The target was the N-terminal core-binding domain-containing protein MrpR from Paenibacillus, possibly just one domain of it: MYNVNRKLQFLEDVDDEARPTFERVFDKAKEMESEFGKDLADCSLDELIAVFHHVAPEFTRTAIRNKESIEKYIDWCTEQGYRNEPNPLRECDEEWCYQFVTST

The starting design was a 91-residue minibinder: GVEEKTVTRNGNTYIVRIDLERRTVTVTVNGRTYTLPIPEPNREEIYEEAEVKIVIGTRDPKLLITVINDGEWIDVFIDSSGTIVDIDYMR

Modelled complex:
Amino acid sequence: MYNVNRKLQFLEDVDDEARPTFERVFDKAKEMESEFGKDLADCSLDELIAVFHHVAPEFTRTAIRNKESIEKYIDWCTEQGYRNEPNPLRECDEEWCYQFVTST
Amino acid sequence: GVEEKTVTRNGNTYIVRIDLERRTVTVTVNGRTYTLPIPEPNREEIYEEAEVKIVIGTRDPKLLITVINDGEWIDVFIDSSGTIVDIDYMR
Repeated sequence: MYNVNRKLQFLEDVDDEARPTFERVFDKAKEMESEFGKDLADCSLDELIAVFHHVAPEFTRTAIRNKESIEKYIDWCTEQGYRNEPNPLRECDEEWCYQFVTST
Repeated sequence: GVEEKTVTRNGNTYIVRIDLERRTVTVTVNGRTYTLPIPEPNREEIYEEAEVKIVIGTRDPKLLITVINDGEWIDVFIDSSGTIVDIDYMR
């Protein structure tokens, strides 16, 4: 997992009740961070697409939640001054997430 | 059988009941109740009223029930045995 202390700071800023949801997404994504050698917040759109396929959600709502979770982390990184680039997920709507839902 | 779970998050009370014999889901959000059919296998149904949106997804026999209320949401996961196994929350 990349930038563990930064991710811990992010988790302190989210609601306690929502924290496990973000922790789960980070844990599932950490293998792709290792593969790319970078934090999720530094990934290109194509690299994030690979992350969302790797997480392999079974349901449409889970695919949407995975995208929204990482989008919120990236936005938070921008707010803290850790990055200045536009969020690559900004224009990705709920329907865009349907591509990541696994086959039955 | 009937499975039921009550969840309180951010002062909101959600009651989710699954009746597999009748193939219905009943959702109560702060005292308002919605009874909805479980859709056909591998389908997703969306129901909206006021500030509440309920999404029922099937990966038969697995279900995901998402309740979205005024910008927050819970996910209730039902496994292959028909049991509620996880509840997720986000705001």

The site spanned two stretches of the target's helices, one around Glu17, Thr21 and Arg24, the other running from Thr60 through Arg61 and Arg65 to Lys72. Beside them lay loops carrying Glu58, Phe59 and Thr102 to Thr104. The binder met this surface mostly with its strands.

Nothing here was measured: the structures were predicted, and every effect on binding reflects how a model judged the interface. Each trial made one mutation in the parent, the best design up to that point.

## Trial 1: position 90

The first mutation took the binder's methionine 90, on strand 9, to arginine. The methionine had rested against the target's Phe22, Arg65, Ser69 and Lys72. The variant was predicted to bind worse, and the starting design stayed the parent.

The arginine formed a salt bridge with the target's Glu68, but it left Phe22 and brought its positive charge near Arg65. The backbone hydrogen bond from the binder's Tyr89 to the target's Thr21 also disappeared. A flexible, nonpolar side chain probably suited this spot better.

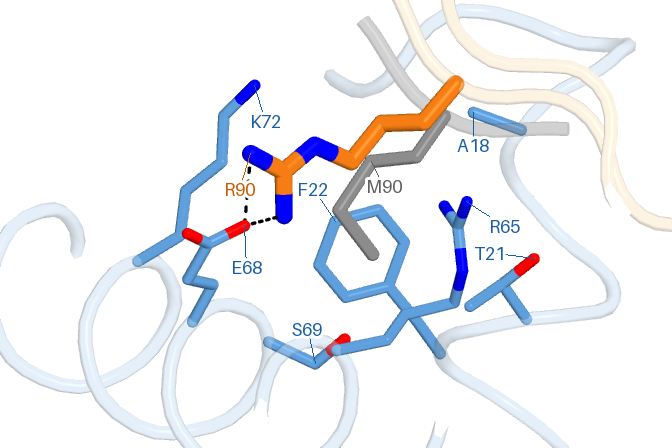
Methionine 90 to arginine near the target's Phe22, Arg65 and Glu68, with the old side chain gray, the new one orange and target residues blue. Here and below, any dashes link polar atoms that lie close in one sampled model; only those that persist from model to model count as bonds in the text.

## Trial 2: position 74

On strand 8, isoleucine 74, which only grazed the target's Arg65, went to lysine. This was expected to reduce affinity, and it was dropped.

The lysine found no consistent partner on the target. The binder's Arg9 gained salt bridges with the target's Asp15 and Glu17, while its Tyr89 lost hold of Ala18 and Thr21. Isoleucine favors strands, so its role may have been to support the binder's own sheet.

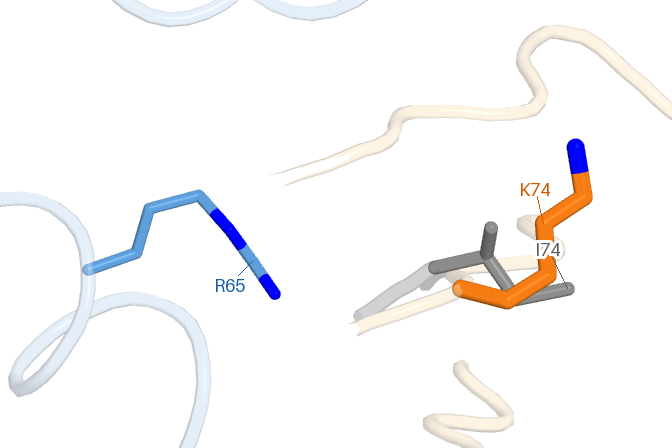
Isoleucine 74 to lysine, shown with the target's Arg65.

## Trial 3: position 89

Tyrosine 89 to histidine altered a strand 9 residue that lay against the target's Glu17 and Ala18 and made a backbone hydrogen bond to Thr21. By the model, the variant was less likely to bind, so the tyrosine stayed.

Histidine kept only the contact with Glu17. Its smaller, more polar ring apparently covered this helix less well.

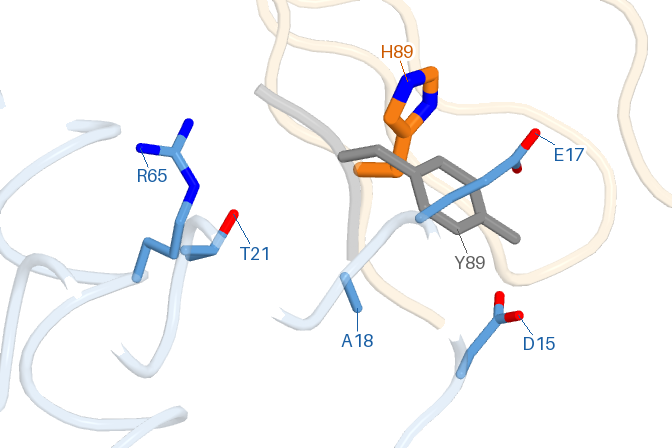
Tyrosine 89 to histidine beside the target's Glu17, Ala18 and Thr21.

## Trial 4: position 44

Glutamate 44, on strand 5, leaned on the target's Thr60 and was changed to asparagine. The mutation was computed to be unfavorable and was set aside.

Asparagine did hydrogen-bond to Thr60. However, the binder's Asn42 and Arg59 both lost contact with the target's Thr104, and its Trp73 came away from Glu68. Glutamate's reach or charge may have helped seat the surrounding interface.

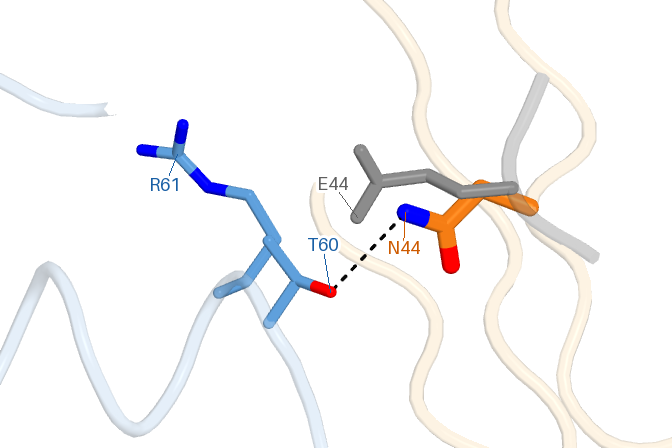
Glutamate 44 to asparagine, with the target's Thr60 and Arg61.

## Trial 5: position 9

Next came arginine 9 to glutamate, on strand 1, where the arginine had touched the target's Glu17. The model predicted worse binding, leaving the parent unchanged.

The new side chain still reached Glu17, but now two negative charges sat together. Repulsion was the likely cost.

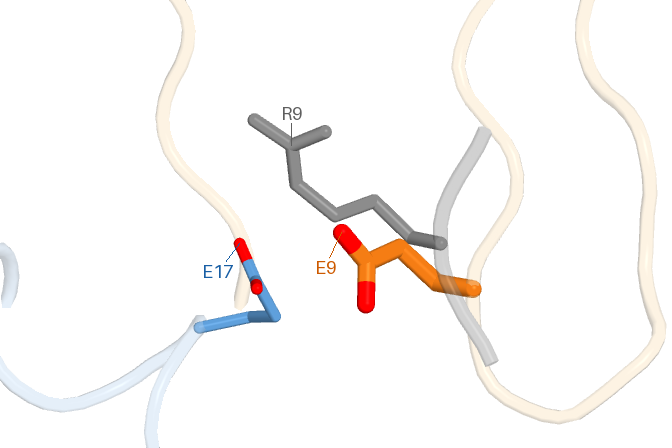
Arginine 9 to glutamate next to the target's Glu17.

## Trial 6: position 88

Aspartate 88, on strand 9, held a salt bridge with the target's Arg24 and was lengthened to glutamate. This variant was predicted to bind better, and it became the parent.

Glutamate kept the bridge to Arg24 and also reached the target's Arg65, lying against it and pairing with its charge. The extra methylene probably let the carboxylate serve both arginines. The gain came even though the binder's Tyr89 lost its backbone hydrogen bond to Thr21.

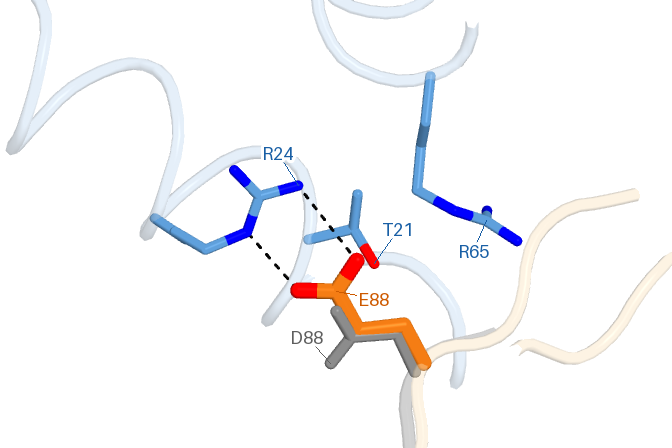
Aspartate 88 to glutamate among the target's Thr21, Arg24 and Arg65.

## Trial 7: position 63

Leucine 63 to methionine changed a strand 7 residue that just brushed the target's Phe59. Predicted binding was about the same, and the parent kept its leucine.

Methionine made equally faint contact. At the fringe of the interface, exchanging similar nonpolar side chains seemed to matter little.

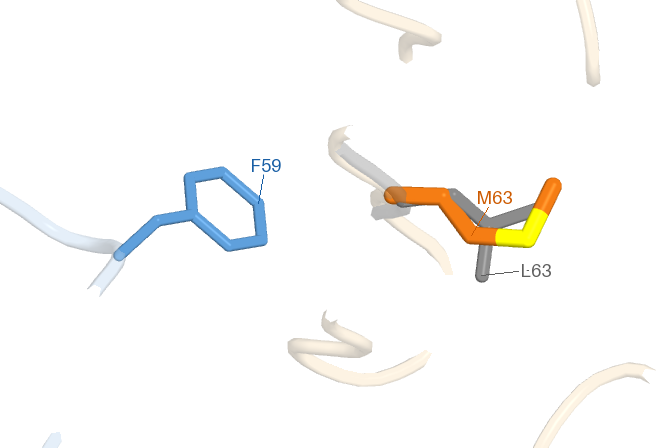
Leucine 63 to methionine near the target's Phe59.

## Trial 8: position 74

Here isoleucine 74, with its marginal contact to the target's Arg65, was mutated to proline. The variant was far less likely to bind, by the model, and was discarded.

Proline grazed Arg65 too, and the modest contact changes elsewhere did not explain so large a drop. Proline lacks a backbone amide hydrogen and tends to disrupt sheets. Together with the lysine result, this suggested a structural role for the isoleucine.

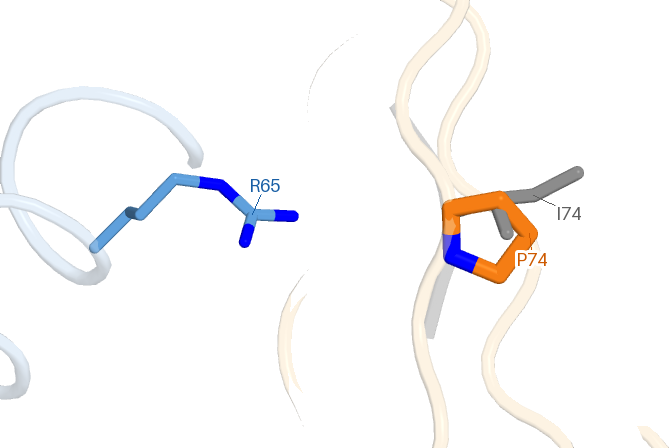
Isoleucine 74 to proline, drawn with the target's Arg65.

## Trial 9: position 44

Glutamate 44, the residue against the target's Thr60, was now changed to leucine. This was expected to reduce affinity sharply, and the glutamate was retained.

The model could not place this binder with confidence, so there were no reliable contacts to interpret. Both asparagine and leucine shortened the side chain and removed its charge. Leucine also gave up side-chain hydrogen bonding, which might explain its larger penalty.

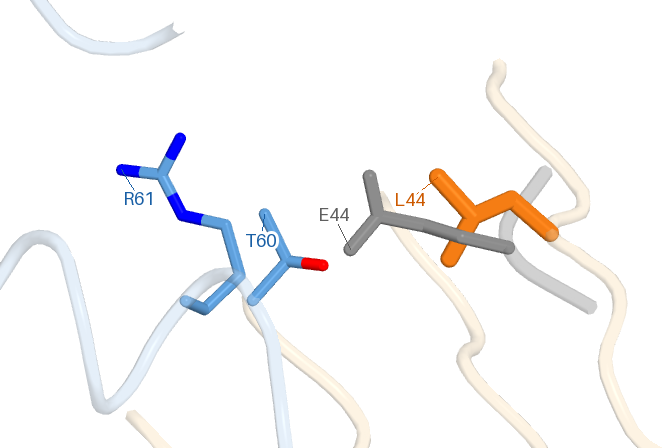
Glutamate 44 to leucine near the target's Thr60 and Arg61, with the variant laid onto the earlier design's pose.

## Trial 10: position 77

On strand 8, phenylalanine 77 sat against the target's Phe59 and was replaced with valine. The result was predicted to bind worse and was not kept.

Valine made no lasting contact with the target, presumably being too short to replace the aromatic ring. A new salt bridge from the binder's Asp86 to the target's Arg24 did not make up the difference.

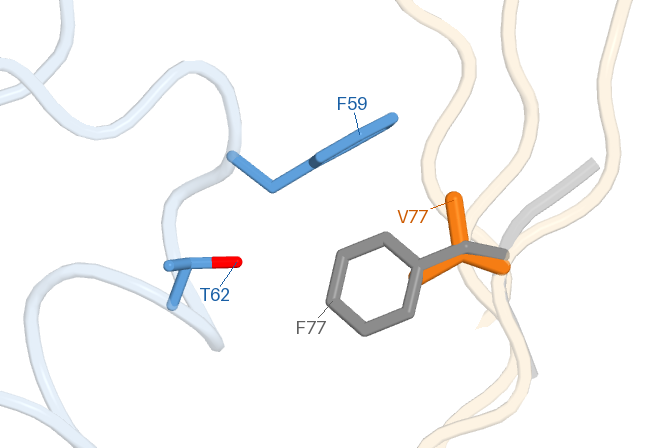
Phenylalanine 77 to valine, with the target's Phe59 and Thr62.

## Trial 11: position 89

Tyrosine 89, which in this parent covered the target's Glu17 and Ala18, went to glutamate. The mutation was computed to be strongly unfavorable, so the parent stood.

Glutamate lost Ala18 and put a negative charge right beside Glu17. Repulsion probably compounded the loss of the large ring.

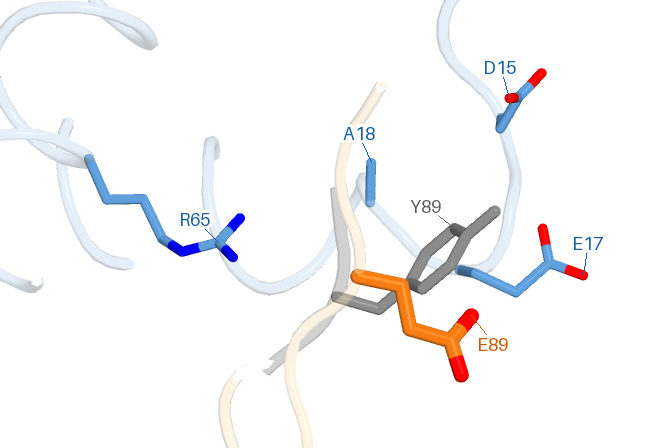
Tyrosine 89 to glutamate near the target's Asp15, Glu17 and Ala18.

## Trial 12: position 89

The same tyrosine 89, lying over the target's Glu17 and Ala18, was then changed to aspartate. This variant was predicted to bind far worse and was also dropped.

Aspartate held no stable contact, and the binder settled in a different position. Its Glu88 lost the target's Arg65, and its Arg59 no longer leaned on Thr102. All the replacements at 89 pointed to a need for a large aromatic side chain, with acids tolerated least.

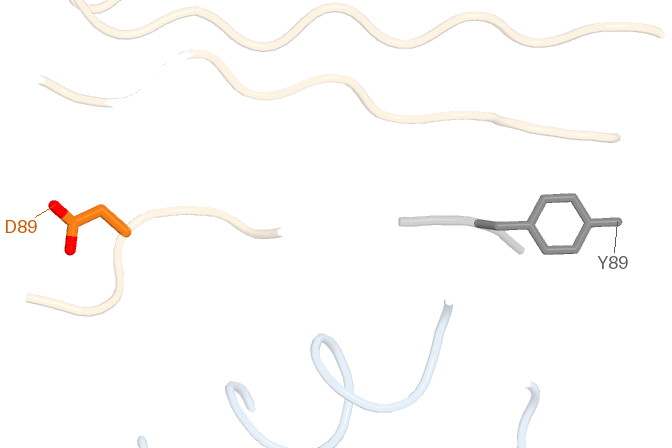
Tyrosine 89 to aspartate, with the old binder laid onto the new pose and no target residue near enough to draw.

## Trial 13: position 59

Arginine 59, on the binder's strand 6, was mutated to tyrosine. The arginine had hydrogen-bonded to the backbone of the target's Glu58, Thr102 and Ser103, made a further hydrogen bond to Thr102, and touched Phe59 and Thr104. The change was expected to reduce affinity greatly, and the arginine stayed.

No trustworthy bound arrangement emerged. Arginine can donate hydrogen bonds in several directions at once, and tyrosine's hydroxyl probably could not hold these loops in the same way.

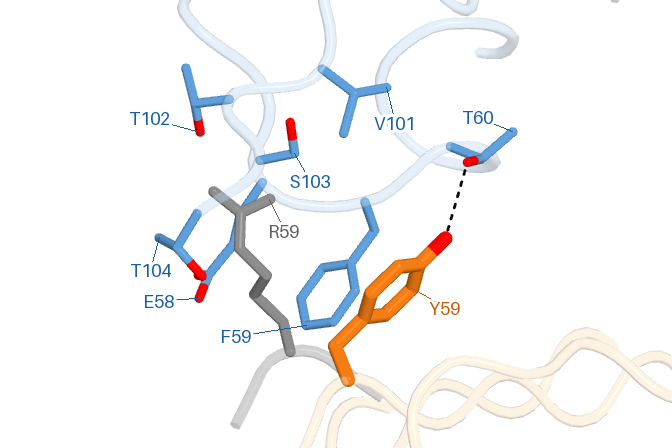
Arginine 59 to tyrosine among the target's Glu58, Phe59, Thr102, Ser103 and Thr104.

## Trial 14: position 77

Phenylalanine 77 to tryptophan enlarged the ring that met the target's Phe59. By the model, this variant was less likely to bind, and it was not carried forward.

Tryptophan kept the Phe59 contact, but the binder's Arg59 lost a hydrogen bond and close contact with the target's Thr102. The extra bulk may have disturbed that anchor. With valine also disfavored, phenylalanine looked about the best size.

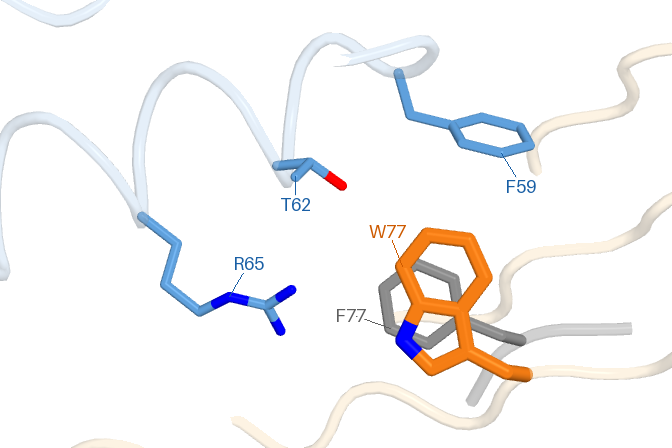
Phenylalanine 77 to tryptophan beside the target's Phe59, Thr62 and Arg65.

## Trial 15: position 75

Aspartate 75, on strand 8, formed a salt bridge with the target's Arg65 and was changed to asparagine. The mutation was expected to enhance affinity, and this design became the new parent.

Asparagine only skimmed the target's Arg61, Thr62 and Arg65. Around it, the binder's Trp73 gained a hydrogen bond to Glu68, its Asp86 paired with Arg24, and its Phe77 moved from Phe59 to Thr62. The binder's Lys53 also no longer sat near the positive Arg61. With Glu88 already pairing with Arg65, the charge at 75 may have been dispensable, and removing it perhaps let the neighbors settle better.

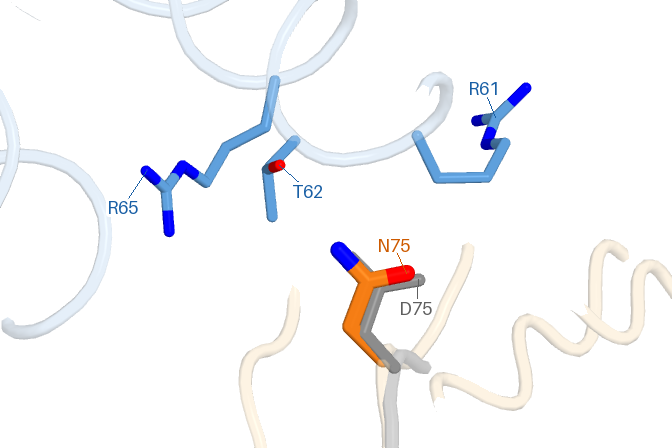
Aspartate 75 to asparagine, with the target's Arg61, Thr62 and Arg65.

## Trial 16: position 55

Valine 55, on strand 6, touched the target's Arg61 and was mutated to tryptophan. Predicted affinity was essentially unchanged, so the parent kept its valine.

The larger ring reached the target's Thr60 and Tyr98 as well as Arg61. The contacts did not explain why this broader coverage brought no benefit.

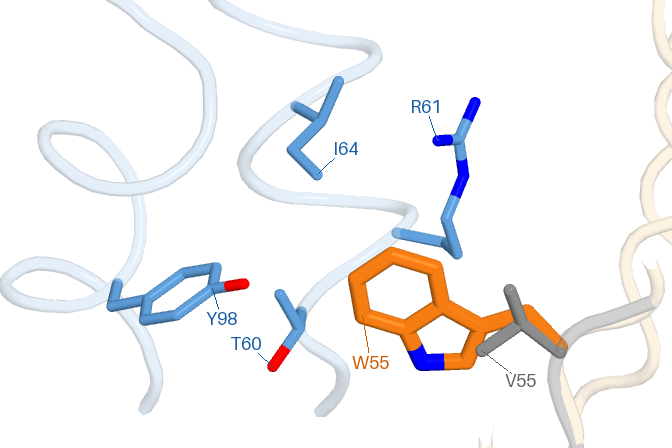
Valine 55 to tryptophan near the target's Thr60, Arg61 and Tyr98.

## What the target wanted

The best design carried aspartate 88 to glutamate and aspartate 75 to asparagine. Its interface was modelled with confidence, and it was predicted to bind far better than the starting design: GVEEKTVTRNGNTYIVRIDLERRTVTVTVNGRTYTLPIPEPNREEIYEEAEVKIVIGTRDPKLLITVINDGEWINVFIDSSGTIVDIEYMR

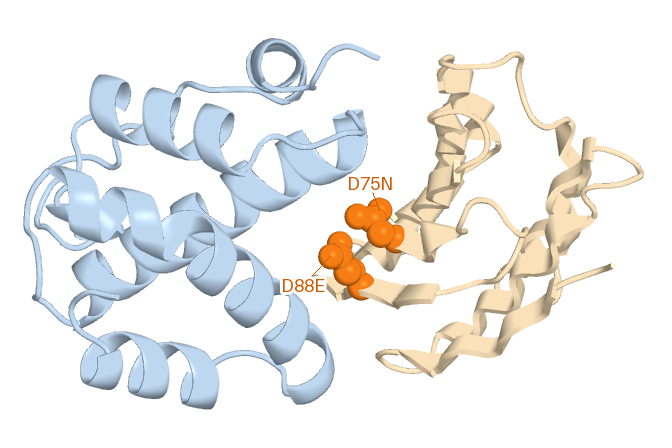
The whole final complex, with the target pale blue, the binder pale orange and the side chains that differ from the start as orange spheres.

The predictions favored a binder anchored by arginine at 59, hydrogen-bonding into the target's loops, with glutamate at 44 against Thr60. On strand 9, they favored an acid at 88 long enough to reach both Arg24 and Arg65, tyrosine at 89 over Glu17 and Ala18, and nonpolar methionine at 90 against Phe22. On strand 8, they preferred strand-forming isoleucine at 74, a mid-sized aromatic ring at 77 and, with Glu88 in place, a neutral amide at 75.

The changes to avoid, by these predictions, were acids facing the target's Glu17, arginine at 90 beside Arg65, proline or lysine at 74, and any of the tested replacements at 44 and 59. Neither a new salt bridge nor a broader contact was enough by itself to improve predicted binding, since each had to suit the interface around it.